# Editing an antibody Fv against the copper chaperone CopZ

A cysteine sits in a loop of CopZ, just ahead of a helix that presents an asparagine, a histidine, a methionine and two lysines. This patch of the copper chaperone, with a second helix end and its adjoining loop, is the target site for an antibody Fv. Every structure and change in binding described here is computed, and none is measured.

Target sequence: MAEATLQVEGMTCNHCKMSVEKALRGLEGITAVAVDLAAKTAHVTYDPAKVNLEAMKKAVAEAGYEVK

Starting Fv: VH: QVQLPESGPRLVKPSETLSLTCSVSGESVTSDRYLWTWIRQHPGKGLEWIGNILYGENPDYSPSLKTRLTISIDTSKNQFYLRLNSATAADTAVYYCARESPTPGPDAPFGIIIDVWGQGTTVTVSS VL: DIVMTQSPLSLPVTPGEPASISCRSSQSRVRGNRKIPVDWYLQKPGQSPQLLIYLTSNRFSGVPDRFSGSGSGTYFTLKISRVEAEDVGVYYCMQNIQFPPTFGQGTKVEIK

Predicted structure:
């Protein structure tokens, strides 16, 4: 299992947190997601054989937020 | 099944605090998947989102009510609460507790819905 | 705040005929050029609101297929292909993509 911390622009409230977490958890190979609103980050635990950072960025973008 | 009965005084005097309780059954208020939400409906008017709380996070409050509003959780009772200070006649409404939840299924890869509503309780602010 | 404006506010209907309710948002886009999705709720007489449509066009579980939603930009529509008596109540559109969440004023649908 690998870990990544994404910098996610545009998250300001609990709805934002929940929506980003929903988007990332929907990807096959994600085992844990934790958004920190104050830090503007999403911490992800994942199987690198099943999912990569590009897929994560795409899912967050679809939800209306941007990974830097 | 998740149920969200509201309770509290039905009559509140002007300048006093409006206080309501939502008793959650069928789900834990400590879930990291749900927002515990208050919504109100004014007489002859529509719905107004008031605020929500996610366990372990600061609550979010409607900007129009923020200075008077407190939402909190009691994990031992599995309840969440609404306190609205300095009540006026404009606060007379039906108050609903509700659950905000991620959109269901893979067809909706993001977003939040309101999927469970309480029965509603009428609160009148009058002398 | 994003203002959601419904039309009409009162809609008398005849059972068996189609009905249409519109909702207009005060802006077309939010952060990152993101379009605004709209949800629809129905409050039947004496009941709490219930979800019908989410993300503009998706029917919630258990919602009959005579209900459909569509729209883009600032203009959104809820359609009932053939109104039934149990469809009476107040319909609300809602956005929650931009804080704070906001509802339309409601459209009261009733049998004429």
């Amino acid at each position: 299992m690998a870990e990544a911390t994404l910098q996610v622009e545009g998250m300001t409230c609990n709805h934002c947190k929940m929506s980003v977490e929903k988007a990332l958890r929907g990807l096959e190979g994600i085992t844990a997601v934790a958004v920190d609103l104050a830090a503007k980050t999403a911490h992800v635990t994942y199987d690198p054989a099943k999912v990569n950072l590009e897929a994560m960025k795409k899912a967050v973008a679809e939800a209306g937020y941007e990974v830097k | 099944q998740v149920q969200l009965p509201e309770s509290g005084p039905r009559l509140v005097k002007p300048s006093e605090t409006l206080s309501l309780t939502c008793s959650v059954s069928g789900e834990s208020v400590t879930s990291d998947r749900y927002l515990w939400t208050w919504i109100r409906q004014h007489p002859g008017k529509g719905l107004e989102w008031i605020g929500n709380i996610l366990y372990g996070e600061n609550p979010d409050y409607s900007p129009s009510l923020k200075t008077r509003l407190t939402i909190s959780i009691d994990t031992s009772k599995n309840q969440f609460y609404l306190r609205l200070n300095s009540a006026t006649a404009a606060d007379t409404a039906v108050y609903y507790c509700a659950r905000e939840s991620p959109t269901p299924g893979p067809d909706a890869p993001f977003g939040i819905i309101i999927d469970v509503w309480g029965q509603g309780t009428t609160v009148t602010v009058s002398s | 705040d994003i203002v959601m404006t419904q039309s009409p506010l009162s809609l008398p209907v005849t059972p068996g005929e189609p009905a249409s309710i519109s909702c207009r948002s005060s802006q077309s886009r939010v952060r990152g050029n993101r379009k605004i999705p709209v949800d629809w709720y129905l409050q039947k007489p004496g009941q709490s609101p219930q979800l019908l449509i989410y993300l503009t066009s998706n029917r919630f579980s258990g919602v009959p297929d005579r209900f459909s939603g569509s729209g883009s930009g600032t203009y959104f529509t809820l359609k009932i292909s053939r109104v039934e008596a149990e469809d009476v109540g107040v319909y609300y559109c809602m956005q929650n993509i931009q804080f704070p969440p906001t509802f339309g004023q409601g459209t009261k649908v009733e049998i004429k």

Numbering runs sequentially along each chain and follows no antibody scheme. Binder residues carry VH or VL, and all others belong to CopZ. Each mutant is built on the baseline, the best design so far, and compared with it.

## VH Pro109 to Asn and VH Gly111 to Gln

The binder is altered by VH Pro109 to Asn and VH Gly111 to Gln, and its predicted grip loosens. In CDR-H3, the proline rests against Glu62 and the glycine backbone hydrogen-bonds to Ser19. Neither replacement holds a lasting contact, so either could be responsible. The starting Fv remains the baseline.

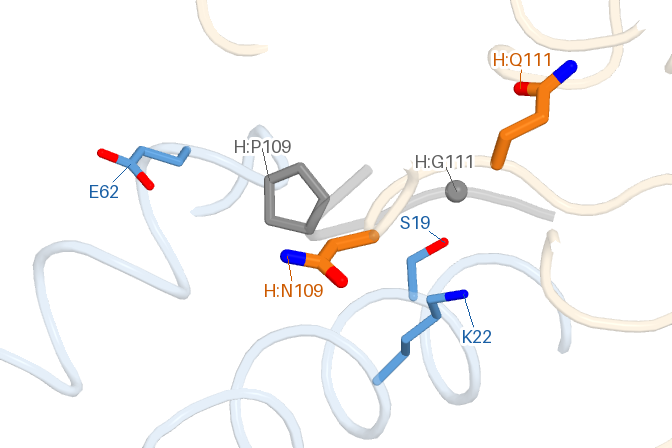
VH Pro109 to Asn and VH Gly111 to Gln, with old side chains gray, new ones orange, and target Ser19, Lys22 and Glu62 blue. Each close-up shows one of several predicted models, with close polar atoms joined by dashes; the text goes by what most predictions agree on, which may be fewer bonds.

## VH Pro109 to Val and VL Arg31 to Tyr

For predicted binding, VH Pro109 to Val with VL Arg31 to Tyr is strongly detrimental. The CDR-L1 arginine lies against Tyr65 and hydrogen-bonds to it and to the Gly64 backbone, whereas tyrosine only grazes that loop. Valine also gives up Glu62, so two neighbouring holds weaken together.

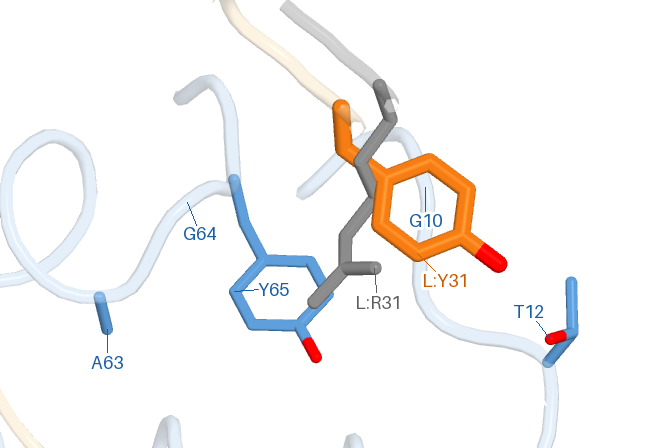
VL Arg31 to Tyr beside target Gly10, Thr12, Gly64 and Tyr65.

## VH Asp32 to Tyr

Modelled binding by the VH Asp32 to Tyr mutant trails the baseline. This CDR-H1 aspartate only brushes Met18, Glu21 and Arg25, and tyrosine finds no stable partner. VH Arg33 also loses its packing against Arg25, so the acid may help by offsetting those two positive charges.

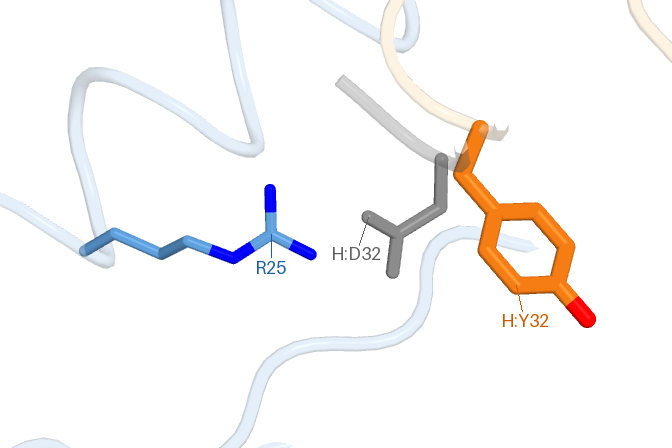
VH Asp32 to Tyr with target Arg25.

## VH Arg33 to Lys and VH Asp60 to Tyr

With VH Arg33 to Lys and VH Asp60 to Tyr, the computed grip loosens greatly. Lysine leaves Arg25 and merely skims Met18. In CDR-H2, the aspartate hydrogen-bonds to both backbone and side chain of Asn14. Tyrosine reaches further, to Thr12 and Leu37, but makes neither bond, suggesting that extra surface is a poor substitute here.

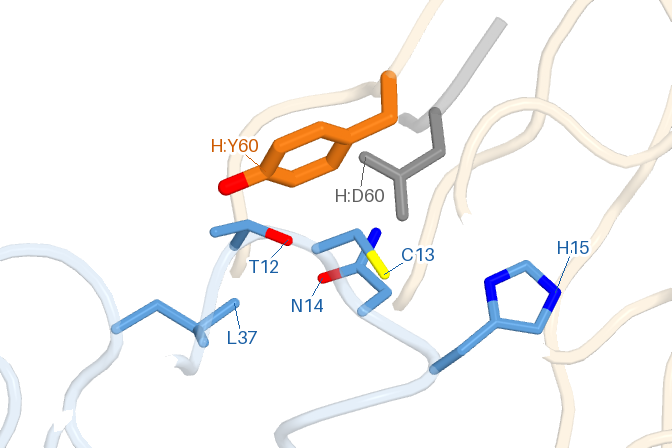
VH Asp60 to Tyr among target Thr12, Cys13, Asn14 and Leu37.

## VH Pro109 to Arg

VH Pro109 to Arg is predicted to be detrimental to binding. Packing against Glu62 gives way to a glancing contact with Lys22, and no salt bridge to the glutamate forms. VH Gly105 and VH Gly111 lose their backbone bonds to the target, which suggests that the rigid proline helps shape CDR-H3.

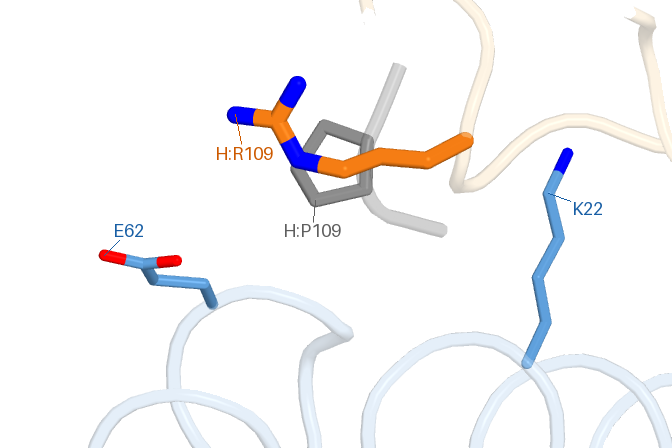
VH Pro109 to Arg with target Lys22 and Glu62.

## VH Gly105 to Tyr and VH Pro109 to Asp

The mutant combining VH Gly105 to Tyr and VH Pro109 to Asp falls behind the baseline in predicted binding. Tyrosine loses the glycine's backbone bond to Lys22, and aspartate abandons Glu62 while hardly reaching that lysine. Glycine and proline both have unusual backbone preferences, which this loop may depend on.

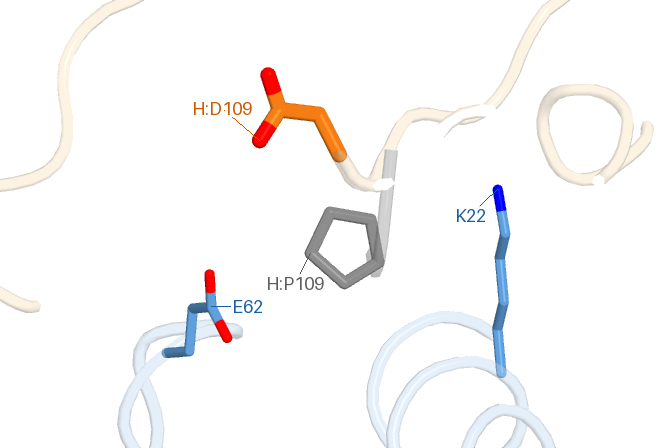
VH Pro109 to Asp with target Lys22 and Glu62.

## VH Thr103 to Arg and VH Pro109 to Val

Editing VH Thr103 to Arg and VH Pro109 to Val slackens the modelled grip. The threonine's backbone bond to Lys22 is replaced by a positive charge near that lysine, a likely repulsion. Valine again makes no lasting contact.

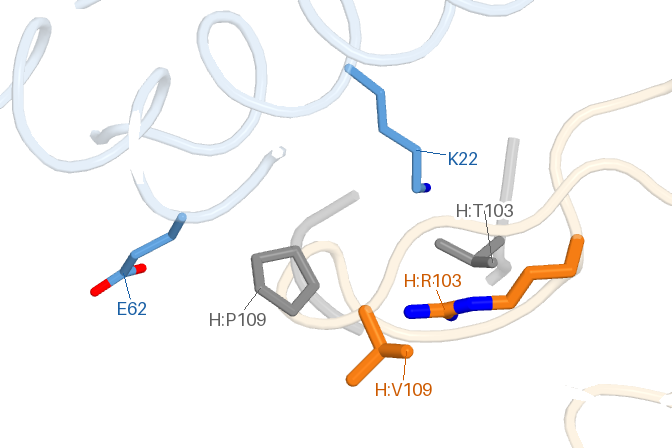
VH Thr103 to Arg and VH Pro109 to Val with target Lys22 and Glu62.

## VH Asp60 to Glu and VH Gly111 to Pro

As far as computed binding goes, VH Asp60 to Glu with VH Gly111 to Pro is highly detrimental. The longer acid keeps its packing and its bond to the Asn14 backbone, but misses the side-chain bond. Proline, which lacks an amide hydrogen and restricts the backbone, loses the glycine's bond to Ser19. The two effects cannot be separated.

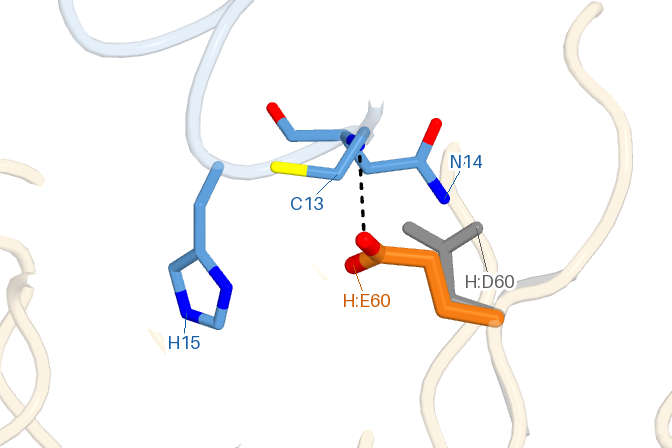
VH Asp60 to Glu beside target Cys13, Asn14 and His15.

## VH Asp32 to Arg and VH Phe110 to Asp

Predicted binding with VH Asp32 to Arg and VH Phe110 to Asp lags far behind the baseline. Arginine brings a like charge close to Lys17. In CDR-H3, the aromatic ring covering Glu62 and Ala63 is gone, and aspartate sits against Ser19 and Lys22 instead. Repulsion and lost nonpolar packing may both contribute.

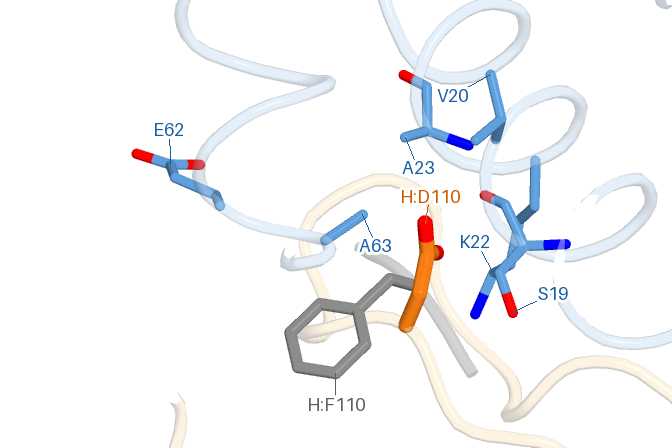
VH Phe110 to Asp among target Ser19, Lys22, Glu62 and Ala63.

## VH Pro102 to Gln

Changing VH Pro102 to Gln loosens the expected grip. Both residues lie against Met18 and Lys22, so their own contacts do not explain the result. The cost may be indirect, since VH Gly105 loses its bond to Lys22 and other packing against His15 and Met18 lapses.

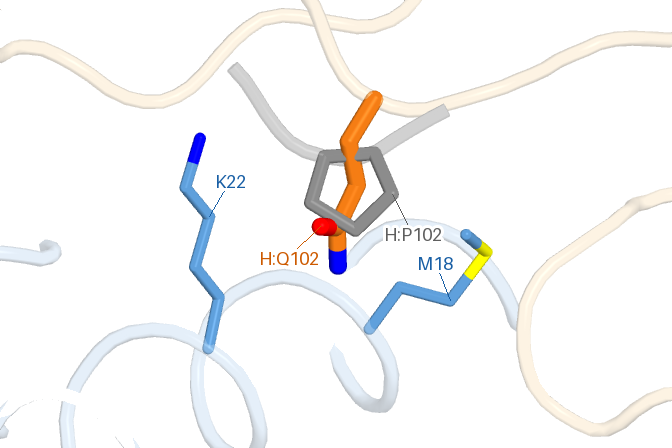
VH Pro102 to Gln with target Met18 and Lys22.

## VH Ile112 to Val

For predicted binding, VH Ile112 to Val is beneficial. This CDR-H3 position meets His15 and Met18 before and after, so the contacts offer no clear reason. Valine is similarly branched but one carbon smaller, and may fit more easily. The edit is carried forward in a new baseline.

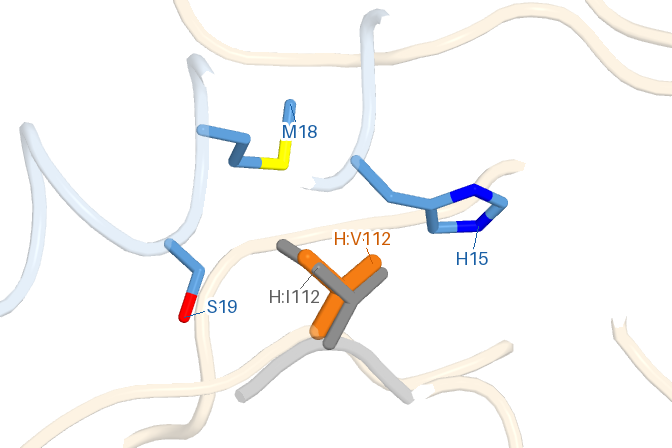
VH Ile112 to Val beside target His15, Met18 and Ser19.

## VH Pro102 to Gln and VL Ile97 to Trp

Modelled binding with VH Pro102 to Gln and VL Ile97 to Trp falls far short of the baseline. Glutamine adds a bond to the Met18 backbone, and the CDR-L3 tryptophan presses on Ala63, which isoleucine only brushes. However, VH Pro109 parts from Glu62. Since the glutamine is already unfavorable alone, the tryptophan's share is uncertain.

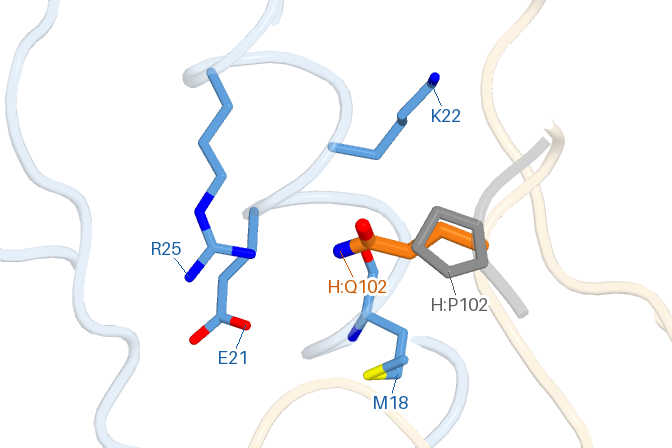
VH Pro102 to Gln with target Met18, Glu21, Lys22 and Arg25.

## VH Asp60 to Ser

The binder takes VH Asp60 to Ser, and its computed grip weakens. Serine still hydrogen-bonds to the backbone and side chain of Asn14, but no longer packs against it or Cys13. Of the residues tried here, aspartate seems best at combining close fit with hydrogen bonding.

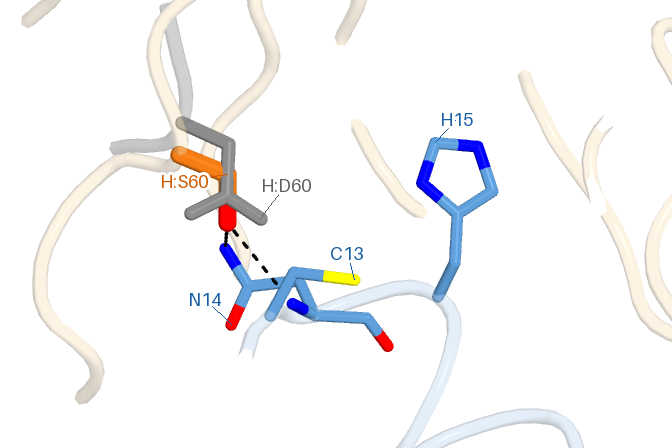
VH Asp60 to Ser beside target Cys13, Asn14 and His15.

## VL Phe99 to Leu

VL Phe99 to Leu is about neutral for predicted binding. The CDR-L3 ring leans on Cys13, which leucine scarcely reaches, so this contact appears to contribute little. The baseline keeps phenylalanine.

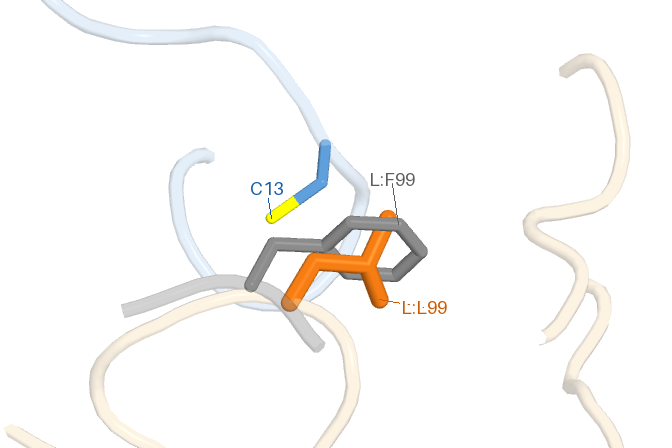
VL Phe99 to Leu with target Cys13.

## VH Ala108 to Tyr and VH Phe110 to Asp

Computed binding with VH Ala108 to Tyr and VH Phe110 to Asp trails the baseline by a wide margin. Tyrosine makes a backbone bond to Lys22, which alanine only grazes in this baseline. Aspartate touches Ser19 and Ala63, but both it and VH Pro109 lose Glu62. Both mutants carrying this acid fare very poorly, perhaps because it is ill suited to a place beside a glutamate, though neither isolates it.

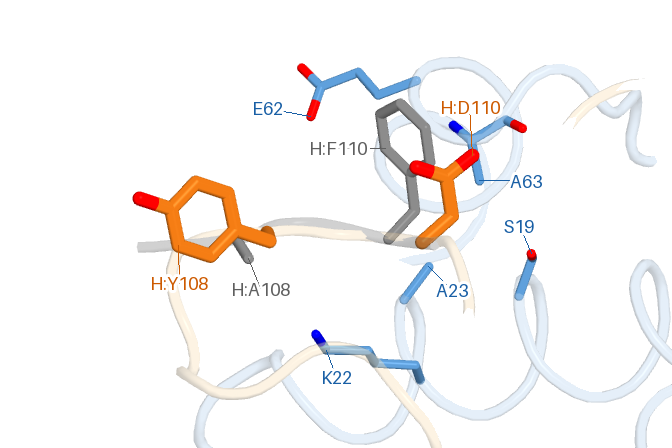
VH Ala108 to Tyr and VH Phe110 to Asp among target Ser19, Lys22, Glu62 and Ala63.

## VH Leu35 to Gly and VH Glu100 to Asp

The binder is altered by VH Leu35 to Gly and VH Glu100 to Asp, and its predicted grip tightens. The CDR-H1 leucine covers Asn14, His15 and Met18, while glycine just skims Met18. The shorter CDR-H3 acid keeps its hydrogen bond and packing with His15 and now also meets Met18.

Nearby, VH Asn52 gains a bond to His15 and VH Glu57 reaches Leu37, although VH Asp60 loses its bond to the Asn14 side chain and VH Pro102 leaves Met18. Less bulk may let the helix settle among polar partners, but neither edit can be credited alone. Both are carried forward.

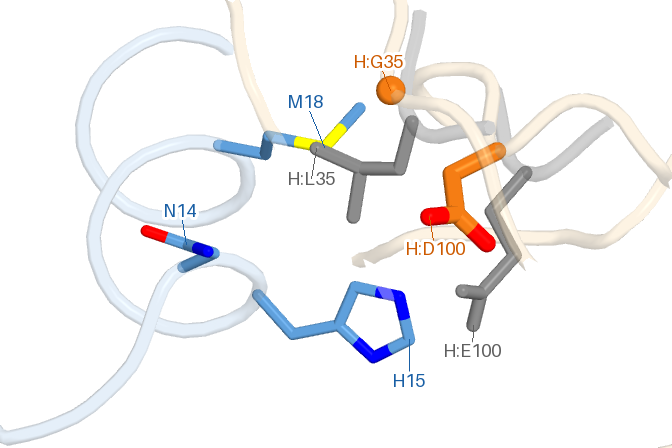
VH Leu35 to Gly and VH Glu100 to Asp beside target Asn14, His15 and Met18.

## VH Leu35 to Gly, VH Glu100 to Asp and VH Ile112 to Val together

The best design overall carries these three edits. Its predicted binding is far better than that of the starting Fv, and its interface is modelled with confidence.

Final Fv: VH: QVQLPESGPRLVKPSETLSLTCSVSGESVTSDRYGWTWIRQHPGKGLEWIGNILYGENPDYSPSLKTRLTISIDTSKNQFYLRLNSATAADTAVYYCARDSPTPGPDAPFGVIIDVWGQGTTVTVSS VL: DIVMTQSPLSLPVTPGEPASISCRSSQSRVRGNRKIPVDWYLQKPGQSPQLLIYLTSNRFSGVPDRFSGSGSGTYFTLKISRVEAEDVGVYYCMQNIQFPPTFGQGTKVEIK

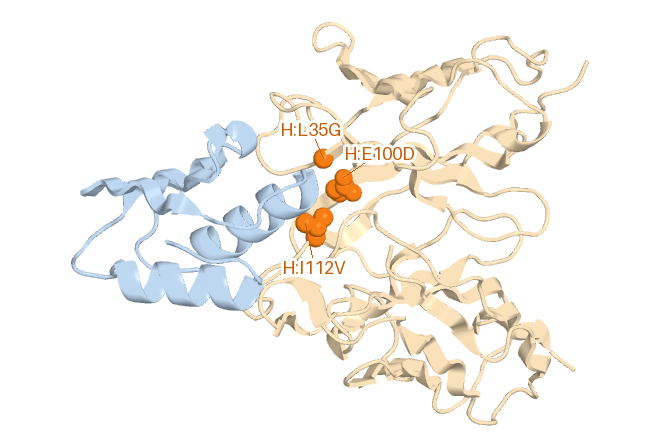
The whole complex, with CopZ pale blue, the Fv pale orange, and the edits at VH positions 35, 100 and 112 as orange spheres.

## What CopZ wants from a binder

Around His15 and Met18, the predictions favor compact residues: VH Val112, and VH Gly35 paired with VH Asp100. The histidine takes hydrogen bonds from that aspartate and VH Asn52. At Cys13 and Asn14 they favor the short acid VH Asp60, while VH Leu54 lies along the helix and VH Glu57 forms a salt bridge with Lys17.

In the rest of CDR-H3, they favor keeping VH Pro102 and VH Pro109, the backbone bonds from VH Thr103 and VH Gly105 to Lys22 and from VH Gly111 to Ser19, and the ring of VH Phe110 over Glu62 and Ala63. VL Arg31 and VL Arg34 supply hydrogen bonds along the stretch from Glu62 to Tyr65, and VL Phe99 tolerates leucine.

The predictions disfavor replacing the CDR-H3 prolines and glycines tested, adding positive charge near Lys17 or Lys22, putting an acid in place of VH Phe110, and trading polar residues for tyrosine. Much of that advice rests on paired edits, so it is firmest for VH Asp32, VH Asp60, VH Pro102 and VH Pro109, where a single edit is enough to weaken predicted binding.